Side-chain substitutions in a nanobody designed against Immunity protein 22

The target is Immunity protein 22 from Bacilli, or possibly one domain of it: MADKNDVSLWLGNFSDKEALDKYVEVSYTEEGDSIPSQFEKDYKLGYYDRDLIERDWIPVKNKNIRELLEGFSYDEQLIPQFKNQETIYNSILLVYNYSYNKEEDKRISIVNQNYQINFVGVASYLDE

The starting nanobody, numbered sequentially along its chain, is: QVQLVESGGGLVQAGGSLRLSCAASGRLPGIHGMGWFRQAPGKEREFVAAISLALGLPYYADSVKGRFTISRDNAKNTVYLQMNSLKPEDTAVYYCAAKETARHWFGPSDYAYWGQGTQVTVSS

Here is the predicted structure of the unmutated complex.
């Protein structure tokens, strides 16, 4: 039985892999409550499965969507649904089974002295 | 700072089965994939199987497709390799490996962390 699942894509520029890792890192209080990641704060994310993030940081920035996305889960289905970019990026962030398009207070681009990140769009895949 | 501990190796007759386990500990949120490589004496380390930890998609070397199954434990970052229909040519030291990226599954250079290995011996 095929299921339709959404994947939300962000592309960005971070100084290194550790910076991207920290961007999506969730921490916890001594009482066990989660402290939202900077990613969750920046985009005011609704409910999503934190275990369904796939990400990569690459040392040579690229704008070719096939090269940015190849190797990620369901990549051959996802790649045709996005376009080559006008800006080069070193950071790829995918959230599976989540549609950022459903959020009312969407943010597209966030740029500061430490990083740049853009919401690119949502694609769908069939899980067979 | 990720440690990988393999278990489940041993001696088995041809046609038999073994199940390997690999438990990852340490800085687990940065690990996106885990897998298995093997090395027979005098041979290069070769890819066996890997799995994405997010979506559980498996990847296999052609030589083990249909005989081996990789799976994961969502809660613990543990992966398993079920090895069925074992052949003497499967004899090797099996190494667990983990990677910090969610792609490029087949090359050993893409894996950042390695276990110490567990011996699998298949007698004829």
């Amino acid at each position: 039985m095929a299921d339709k699942n959404d994947v939300s894509l962000w592309l960005g520029n971070f100084s290194d892999k550790e910076a991207l890792d920290k961007y999506v890192e969730v921490s916890y209080t001594e009482e066990g409550d989660s402290i939202p990641s900077q990613f969750e704060k920046d985009y005011k994310l609704g409910y999503y499965d934190r275990d369904l993030i796939e990400r990569d940081w690459i040392p040579v920035k690229n704008k070719n969507i096939r090269e940015l996305l190849e190797g990620f889960s369901y990549d051959e289905q996802l790649i045709p649904q996005f376009k080559n970019q006008e800006t080069i990026y070193n950071s790829i962030l995918l959230v599976y089974n989540y549609s950022y398009n459903k959020e009312e207070d969407k943010r597209i681009s966030i740029v500061n002295q430490n990083y740049q990140i853009n919401f690119v769009g949502v694609a769908s895949y069939l899980d067979e | 700072q990720v440690q990988l501990v393999e278990s489940g190796g041993g001696l088995v007759q041809a046609g038999g089965s073994l199940r390997l386990s690999c438990a990852a500990s340490g800085r687990l949120p940065g690990i996106h994939g885990m897998g298995w490589f093997r090395q027979a004496p005098g041979k290069e380390r070769e890819f066996v199987a890997a799995i994405s930890l997010a979506l559980g998609l498996p990847y296999y070397a052609d030589s083990v497709k249909g005989r081996f199954t990789i799976s994961r434990d969502n809660a613990k970052n543990t992966v398993y390799l079920q090895m069925n229909s074992l052949k003497p040519e499967d004899t090797a030291v099996y190494y667990c490996a983990a990677k910090e990226t969610a792609r490029h599954w087949f090359g050993p250079s893409d894996y950042a962390y390695w276990g110490q290995g567990t011996q699998v011996t298949v007698s004829s």

All structures and effects described here are computational predictions of the interface, not measurements.

In the first round, Arg103Phe in CDR3 is predicted to be a large regression from the starting design. The arginine forms a salt bridge with target Asp56, lies against Gly71 and Phe72, and donates hydrogen bonds to the target backbone at Glu67, Leu68 and Glu70. Phenylalanine supplies neither charge nor side-chain donors, which may be why the variant cannot be placed reliably. The starting design remains the current lead.

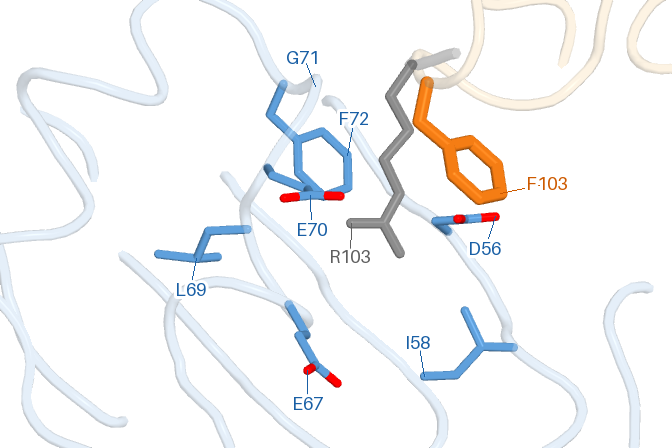
Arg103Phe laid onto the earlier pose near target Asp56, Glu70 and Phe72, with the old side chain gray, the new one orange and target residues blue. Each close-up shows one of several predicted models, with close polar atoms joined by dashes; some don't hold up in repeat predictions, and the text doesn't count them.

Next, His32Asp in CDR1 together with Leu55Val in CDR2 is probably neutral for predicted binding. The histidine's hydrogen bond to target Arg55 is lost, and aspartate scarcely reaches that residue despite its complementary charge. Valine retains target Ser73 and Tyr96 but exchanges Tyr74 for Glu54, to which binder Ser52 now forms a hydrogen bond. Gains and losses may cancel, and neither substitution is kept.

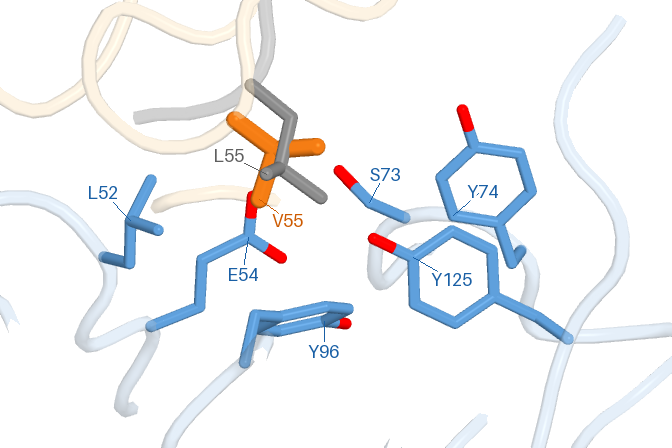
Leu55Val among target Glu54, Ser73, Tyr74 and Tyr96.

What Pro29Glu in CDR1 does to predicted binding is essentially nothing. Proline only grazes target Arg55 and glutamate finds no lasting partner, so this side chain appears to contribute little. Proline stays.

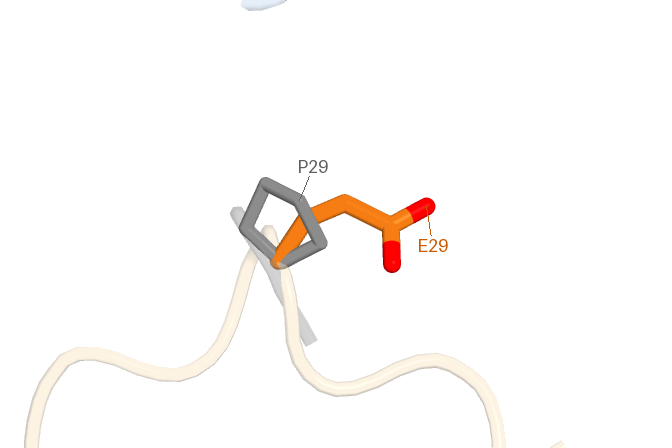
Pro29Glu, with no target residue close enough to be drawn.

In the CDR2 double mutant carrying Ala54Leu and Leu55Thr, predicted binding is diminished. The alanine sits just at the edge of target residues Asp51 to Glu54, while the original leucine rests on Ser73, Tyr74 and Tyr96. The variant has no dependable pose. Crowding at position 54 or a more polar residue against the tyrosines could be responsible, but the pair does not separate them.

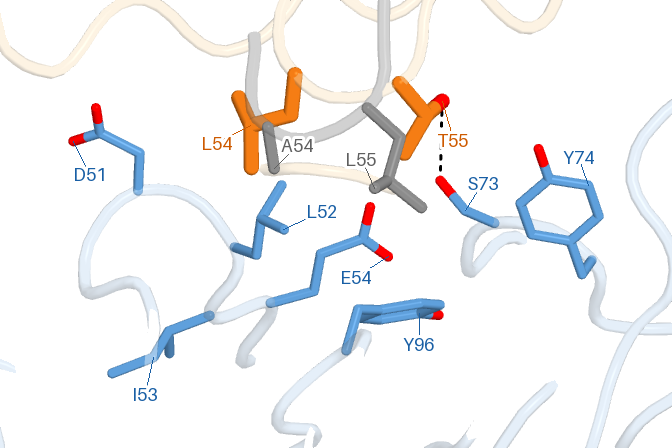
Ala54Leu and Leu55Thr near target Leu52, Glu54, Tyr74 and Tyr96.

Leu57Asn in CDR2, combined with Arg103Tyr, is a large predicted step back from the current lead. The leucine had covered target Ser73 and Tyr74, the arginine had held Asp56 and the nearby backbone, and without them the binder's position is uncertain. Since removing the arginine alone was already very costly, the result says little about asparagine.

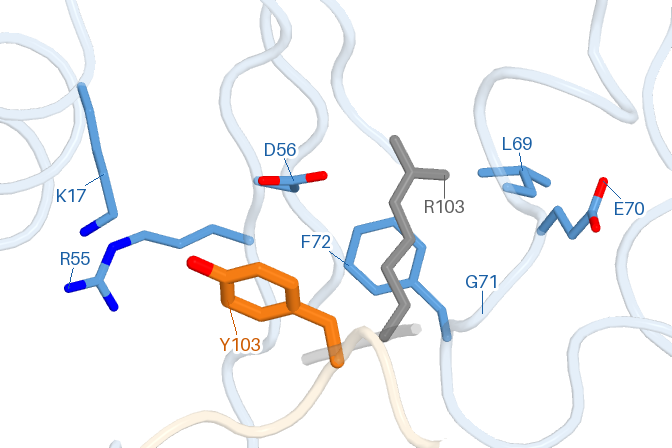
Arg103Tyr near target Asp56, Glu70, Gly71 and Phe72.

Thr101Ser in CDR3 is probably a neutral change in the model. Both residues lie against target Asp56, suggesting that the threonine methyl group adds little. The current lead is unchanged.

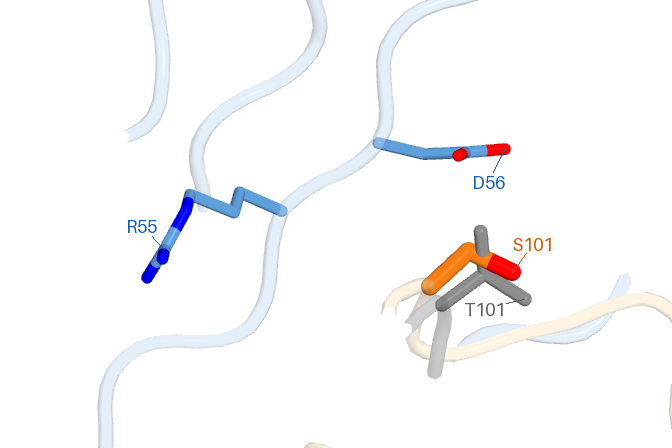
Thr101Ser beside target Arg55 and Asp56.

The effect of His104Lys in CDR3 is to improve predicted binding. Histidine merely brushes target Glu70, whereas lysine forms a salt bridge with Asp75 and settles against Gly71, with a hydrogen bond between their backbones. Binder Trp105 gives up its own bond to Gly71, Thr101 switches from packing to hydrogen bonding with target Asp56, and the backbone of binder Pro29 bonds to target Arg55. A long, positive side chain plausibly suits this acidic edge of the site. The variant becomes the current lead.

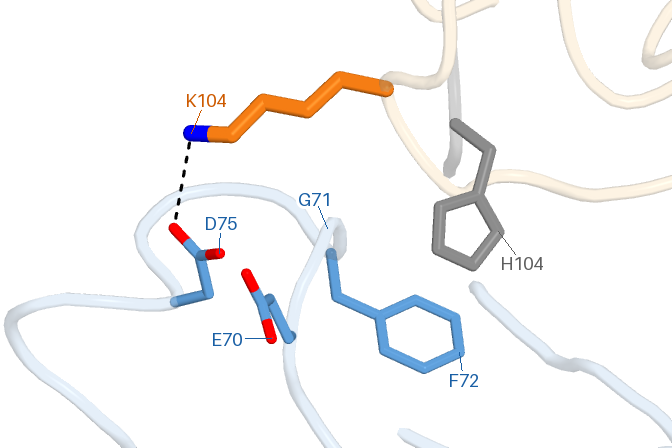
His104Lys with target Glu70, Gly71, Phe72 and Asp75.

With His32Gln, predicted binding is greatly enhanced. In the current lead, histidine only leans on target Arg55. Glutamine keeps that contact and adds a hydrogen bond to the backbone of the same residue, while binder Leu55 gains contact with target Glu54. Its flexible amide seems able to reach a backbone group on this strand that the rigid ring misses. Gln32 is carried forward.

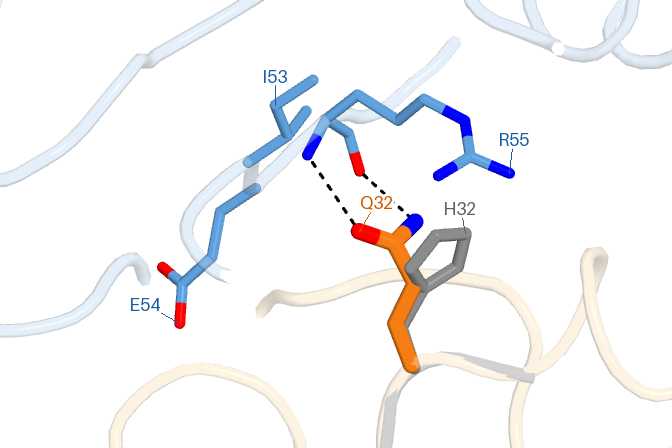
His32Gln beside target Ile53, Glu54 and Arg55.

Arg103Glu is predicted to fall far below the current lead. Reversing the charge removes the salt bridge to target Asp56 and the backbone hydrogen bonds, and glutamate instead pairs with target Lys17 in a shifted pose. Binder Tyr59 gains a hold on target Gly71, but Pro29 and Gln32 lose theirs on target Arg55. The new salt bridge evidently does not make up for the disruption.

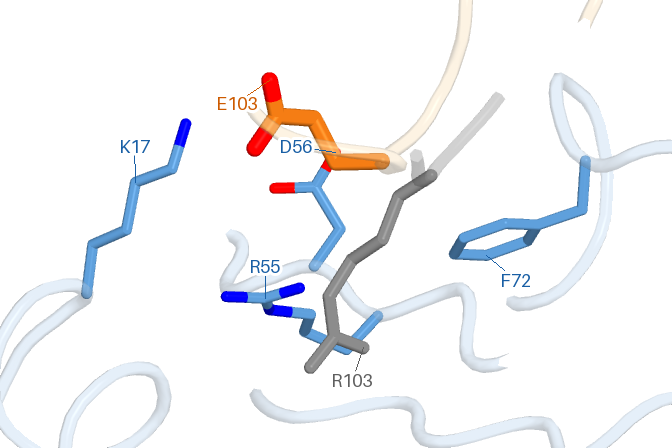
Arg103Glu with target Lys17, Arg55, Asp56 and Phe72, the old binder laid onto the new pose.

Arg103Leu is likewise expected to bind much more weakly. Of the arginine's whole network, only a glancing contact with target Gly71 remains, and binder Leu55 also leaves target Glu54. A short hydrocarbon appears no better suited to these polar partners than an aromatic ring.

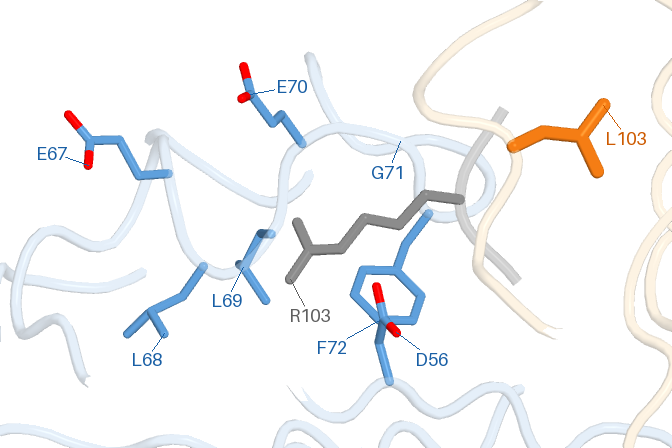
Arg103Leu near target Asp56, Glu67, Gly71 and Phe72.

What Leu55Tyr does to predicted binding is to reduce it sharply. Tyrosine keeps target Ser73, Tyr74 and Tyr96, trades Glu54 for Leu52, and reaches Tyr125 with a hydrogen bond. Binder Lys76, in the framework, loses its bond to the backbone of target Asp51. The contacts do not readily explain so large a loss, although the ring may be too bulky for the binder to seat as before.

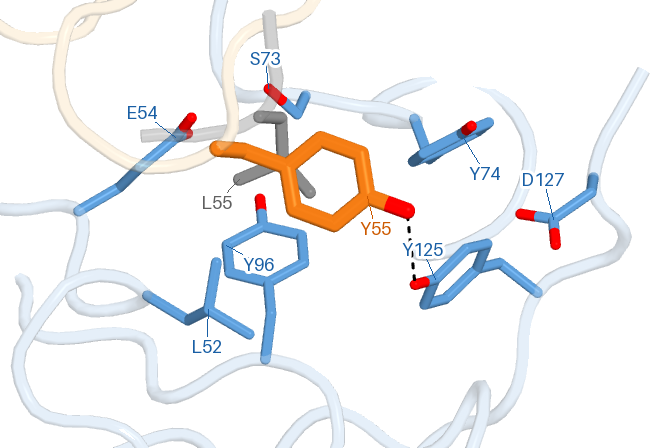
Leu55Tyr among target Leu52, Tyr74, Tyr96 and Tyr125.

In the Leu55Ile mutant, predicted binding is preserved. Isoleucine retains target Glu54, Ser73 and Tyr96 but not Tyr74. Binder Ser52 gains a hydrogen bond to Glu54 as Lys76 loses its bond to target Asp51. Together with the earlier valine variant, this suggests a tolerance for compact, branched hydrocarbons. Leucine stays.

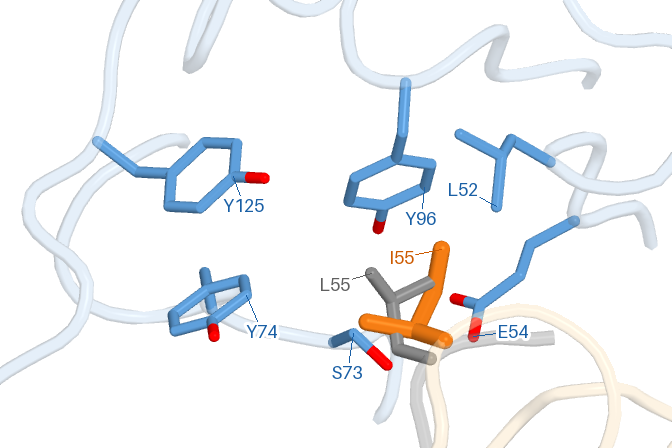
Leu55Ile among target Glu54, Ser73, Tyr74 and Tyr96.

Leu55Met with Glu100Ile in CDR3 is a predicted regression from the current lead. Methionine leaves target Glu54 and Tyr74 for Leu52 and Tyr125. Isoleucine still touches target Lys17 and bonds to it through its own backbone, but cannot replace the glutamate's salt bridge. Binder Thr101 and Lys104 also lose their hydrogen bonds to target Asp56 and Gly71, respectively, with Trp105 taking up Gly71 again. Either substitution could account for the decline.

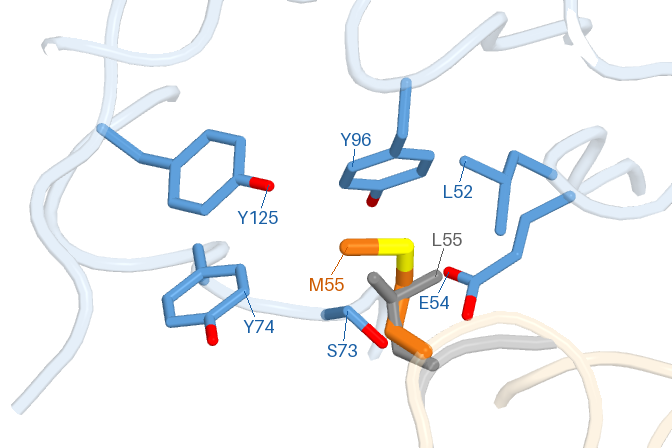
Leu55Met among target Leu52, Glu54, Tyr96 and Tyr125.

Ala54Tyr probably makes a weaker binder, according to the model. Alanine now fits against target Leu52 and Glu54, whereas tyrosine rests on Asp51. Its neighbor, binder Leu55, moves off target Ser73 and Tyr74 toward Leu52, and binder Lys76 loses its bond to Asp51. Although Lys104 gains a bond to the backbone of target Phe72, the larger residue appears to unsettle CDR2.

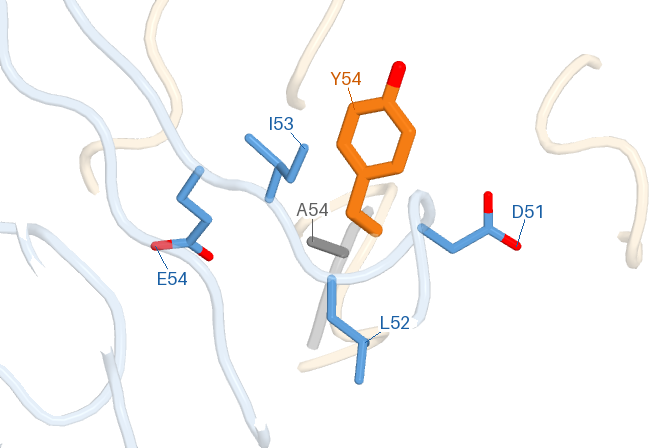
Ala54Tyr beside target Asp51, Leu52, Ile53 and Glu54.

The effect of Gly30Leu in CDR1 is to strengthen predicted binding. Glycine hardly meets target Lys17 and Arg55, while leucine extends to Asp21 on a target helix, and binder Arg27 gains a salt bridge with target Glu25. The added surface and charge pair seem to outweigh an unfavorable approach of binder Glu100 to Asp21. This variant becomes the current lead.

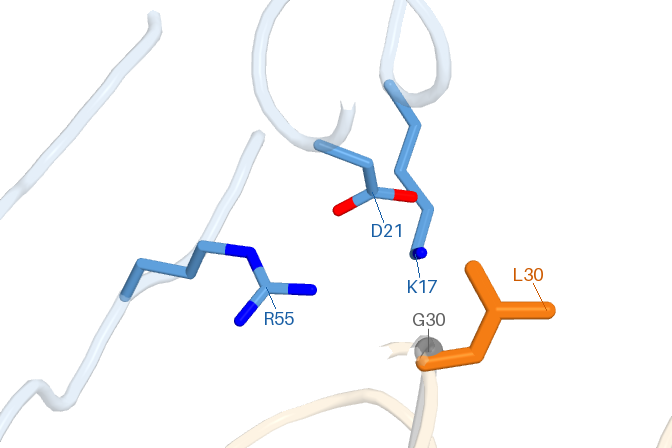
Gly30Leu near target Lys17, Asp21 and Arg55.

In the Lys104Phe mutant, predicted binding is diminished. The salt bridge to target Asp75 and the contacts with Gly71 disappear, along with the bond from binder Thr101 to target Asp56. Phenylalanine only skims target Glu70, much as histidine did, supporting the inference that lysine's reach and charge matter here.

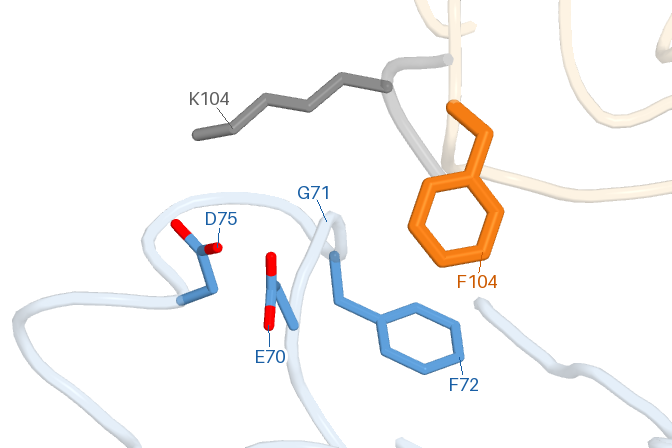
Lys104Phe near target Glu70, Gly71, Phe72 and Asp75.

Ser52Ile in CDR2 with Ala102Pro in CDR3 is a predicted improvement on the current lead. Isoleucine, like serine, stays at the margin of target Glu54 and Ser73. Proline keeps the alanine's contacts with target Glu54 and Phe72 and adds Arg55 and Asp56, and its ring may also stiffen the loop. Binder Lys104 gains a hydrogen bond to the backbone of Phe72, while Leu55 releases target Ser73. The contacts point toward proline, but neither substitution is tested alone, and both are carried forward.

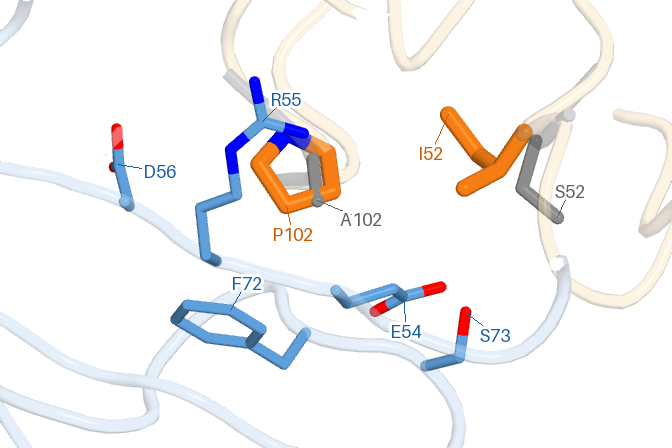
Ala102Pro and Ser52Ile with target Glu54, Arg55, Asp56, Phe72 and Ser73.

Arg103Met is expected to give a far weaker binder. Methionine is long and flexible but uncharged, and it makes only slight contact with target Asp56, Glu70 and Gly71. Binder Arg27, Leu30 and Thr101 also lose their interactions with target Glu18, Asp21 and Asp56, respectively. Length alone does not appear to replace the guanidinium group.

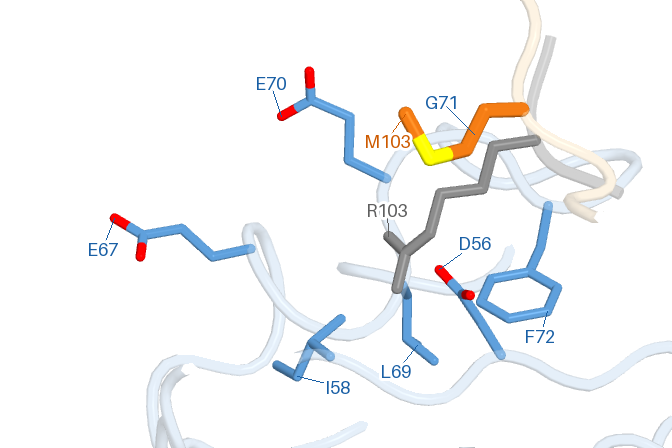
Arg103Met near target Asp56, Glu70, Gly71 and Phe72.

The best design overall carries Gly30Leu, His32Gln, Ser52Ile, Ala102Pro and His104Lys. It has a confidently modelled interface and is predicted to bind far better than the starting nanobody. Its sequence is: QVQLVESGGGLVQAGGSLRLSCAASGRLPLIQGMGWFRQAPGKEREFVAAIILALGLPYYADSVKGRFTISRDNAKNTVYLQMNSLKPEDTAVYYCAAKETPRKWFGPSDYAYWGQGTQVTVSS

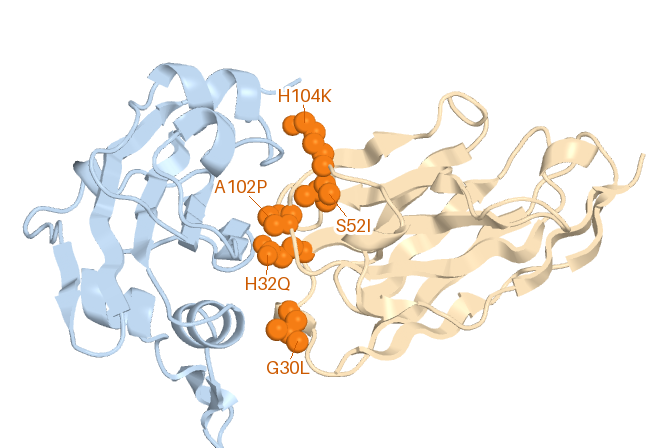
The whole final complex, with the target pale blue, the binder pale orange and the side chains that differ from the start shown as orange spheres.

Above all, the predictions favor arginine at binder position 103, where it pairs with target Asp56 and bonds to the backbone of Glu67, Leu68 and Glu70. Every aromatic, aliphatic or acidic replacement tried there is heavily penalized. Beside it they favor lysine at 104 to reach target Asp75, a small hydroxyl-bearing residue at 101 against Asp56 and, with less certain credit, proline at 102 and the retention of glutamate at 100 opposite target Lys17.

In CDR1 they favor glutamine at 32 for the backbone of target Arg55 and leucine at 30 against Asp21, with binder Arg27 pairing with target Glu18 and Glu25. In CDR2 they favor a small residue at 54 and leucine or a similar branched hydrocarbon at 55 against the target's tyrosines, alongside the retained Leu57. They disfavor aromatic bulk at 54, 55 and 104, even where it brings a new contact, and any loss of the positive charges that CDR3 presents to this acidic surface.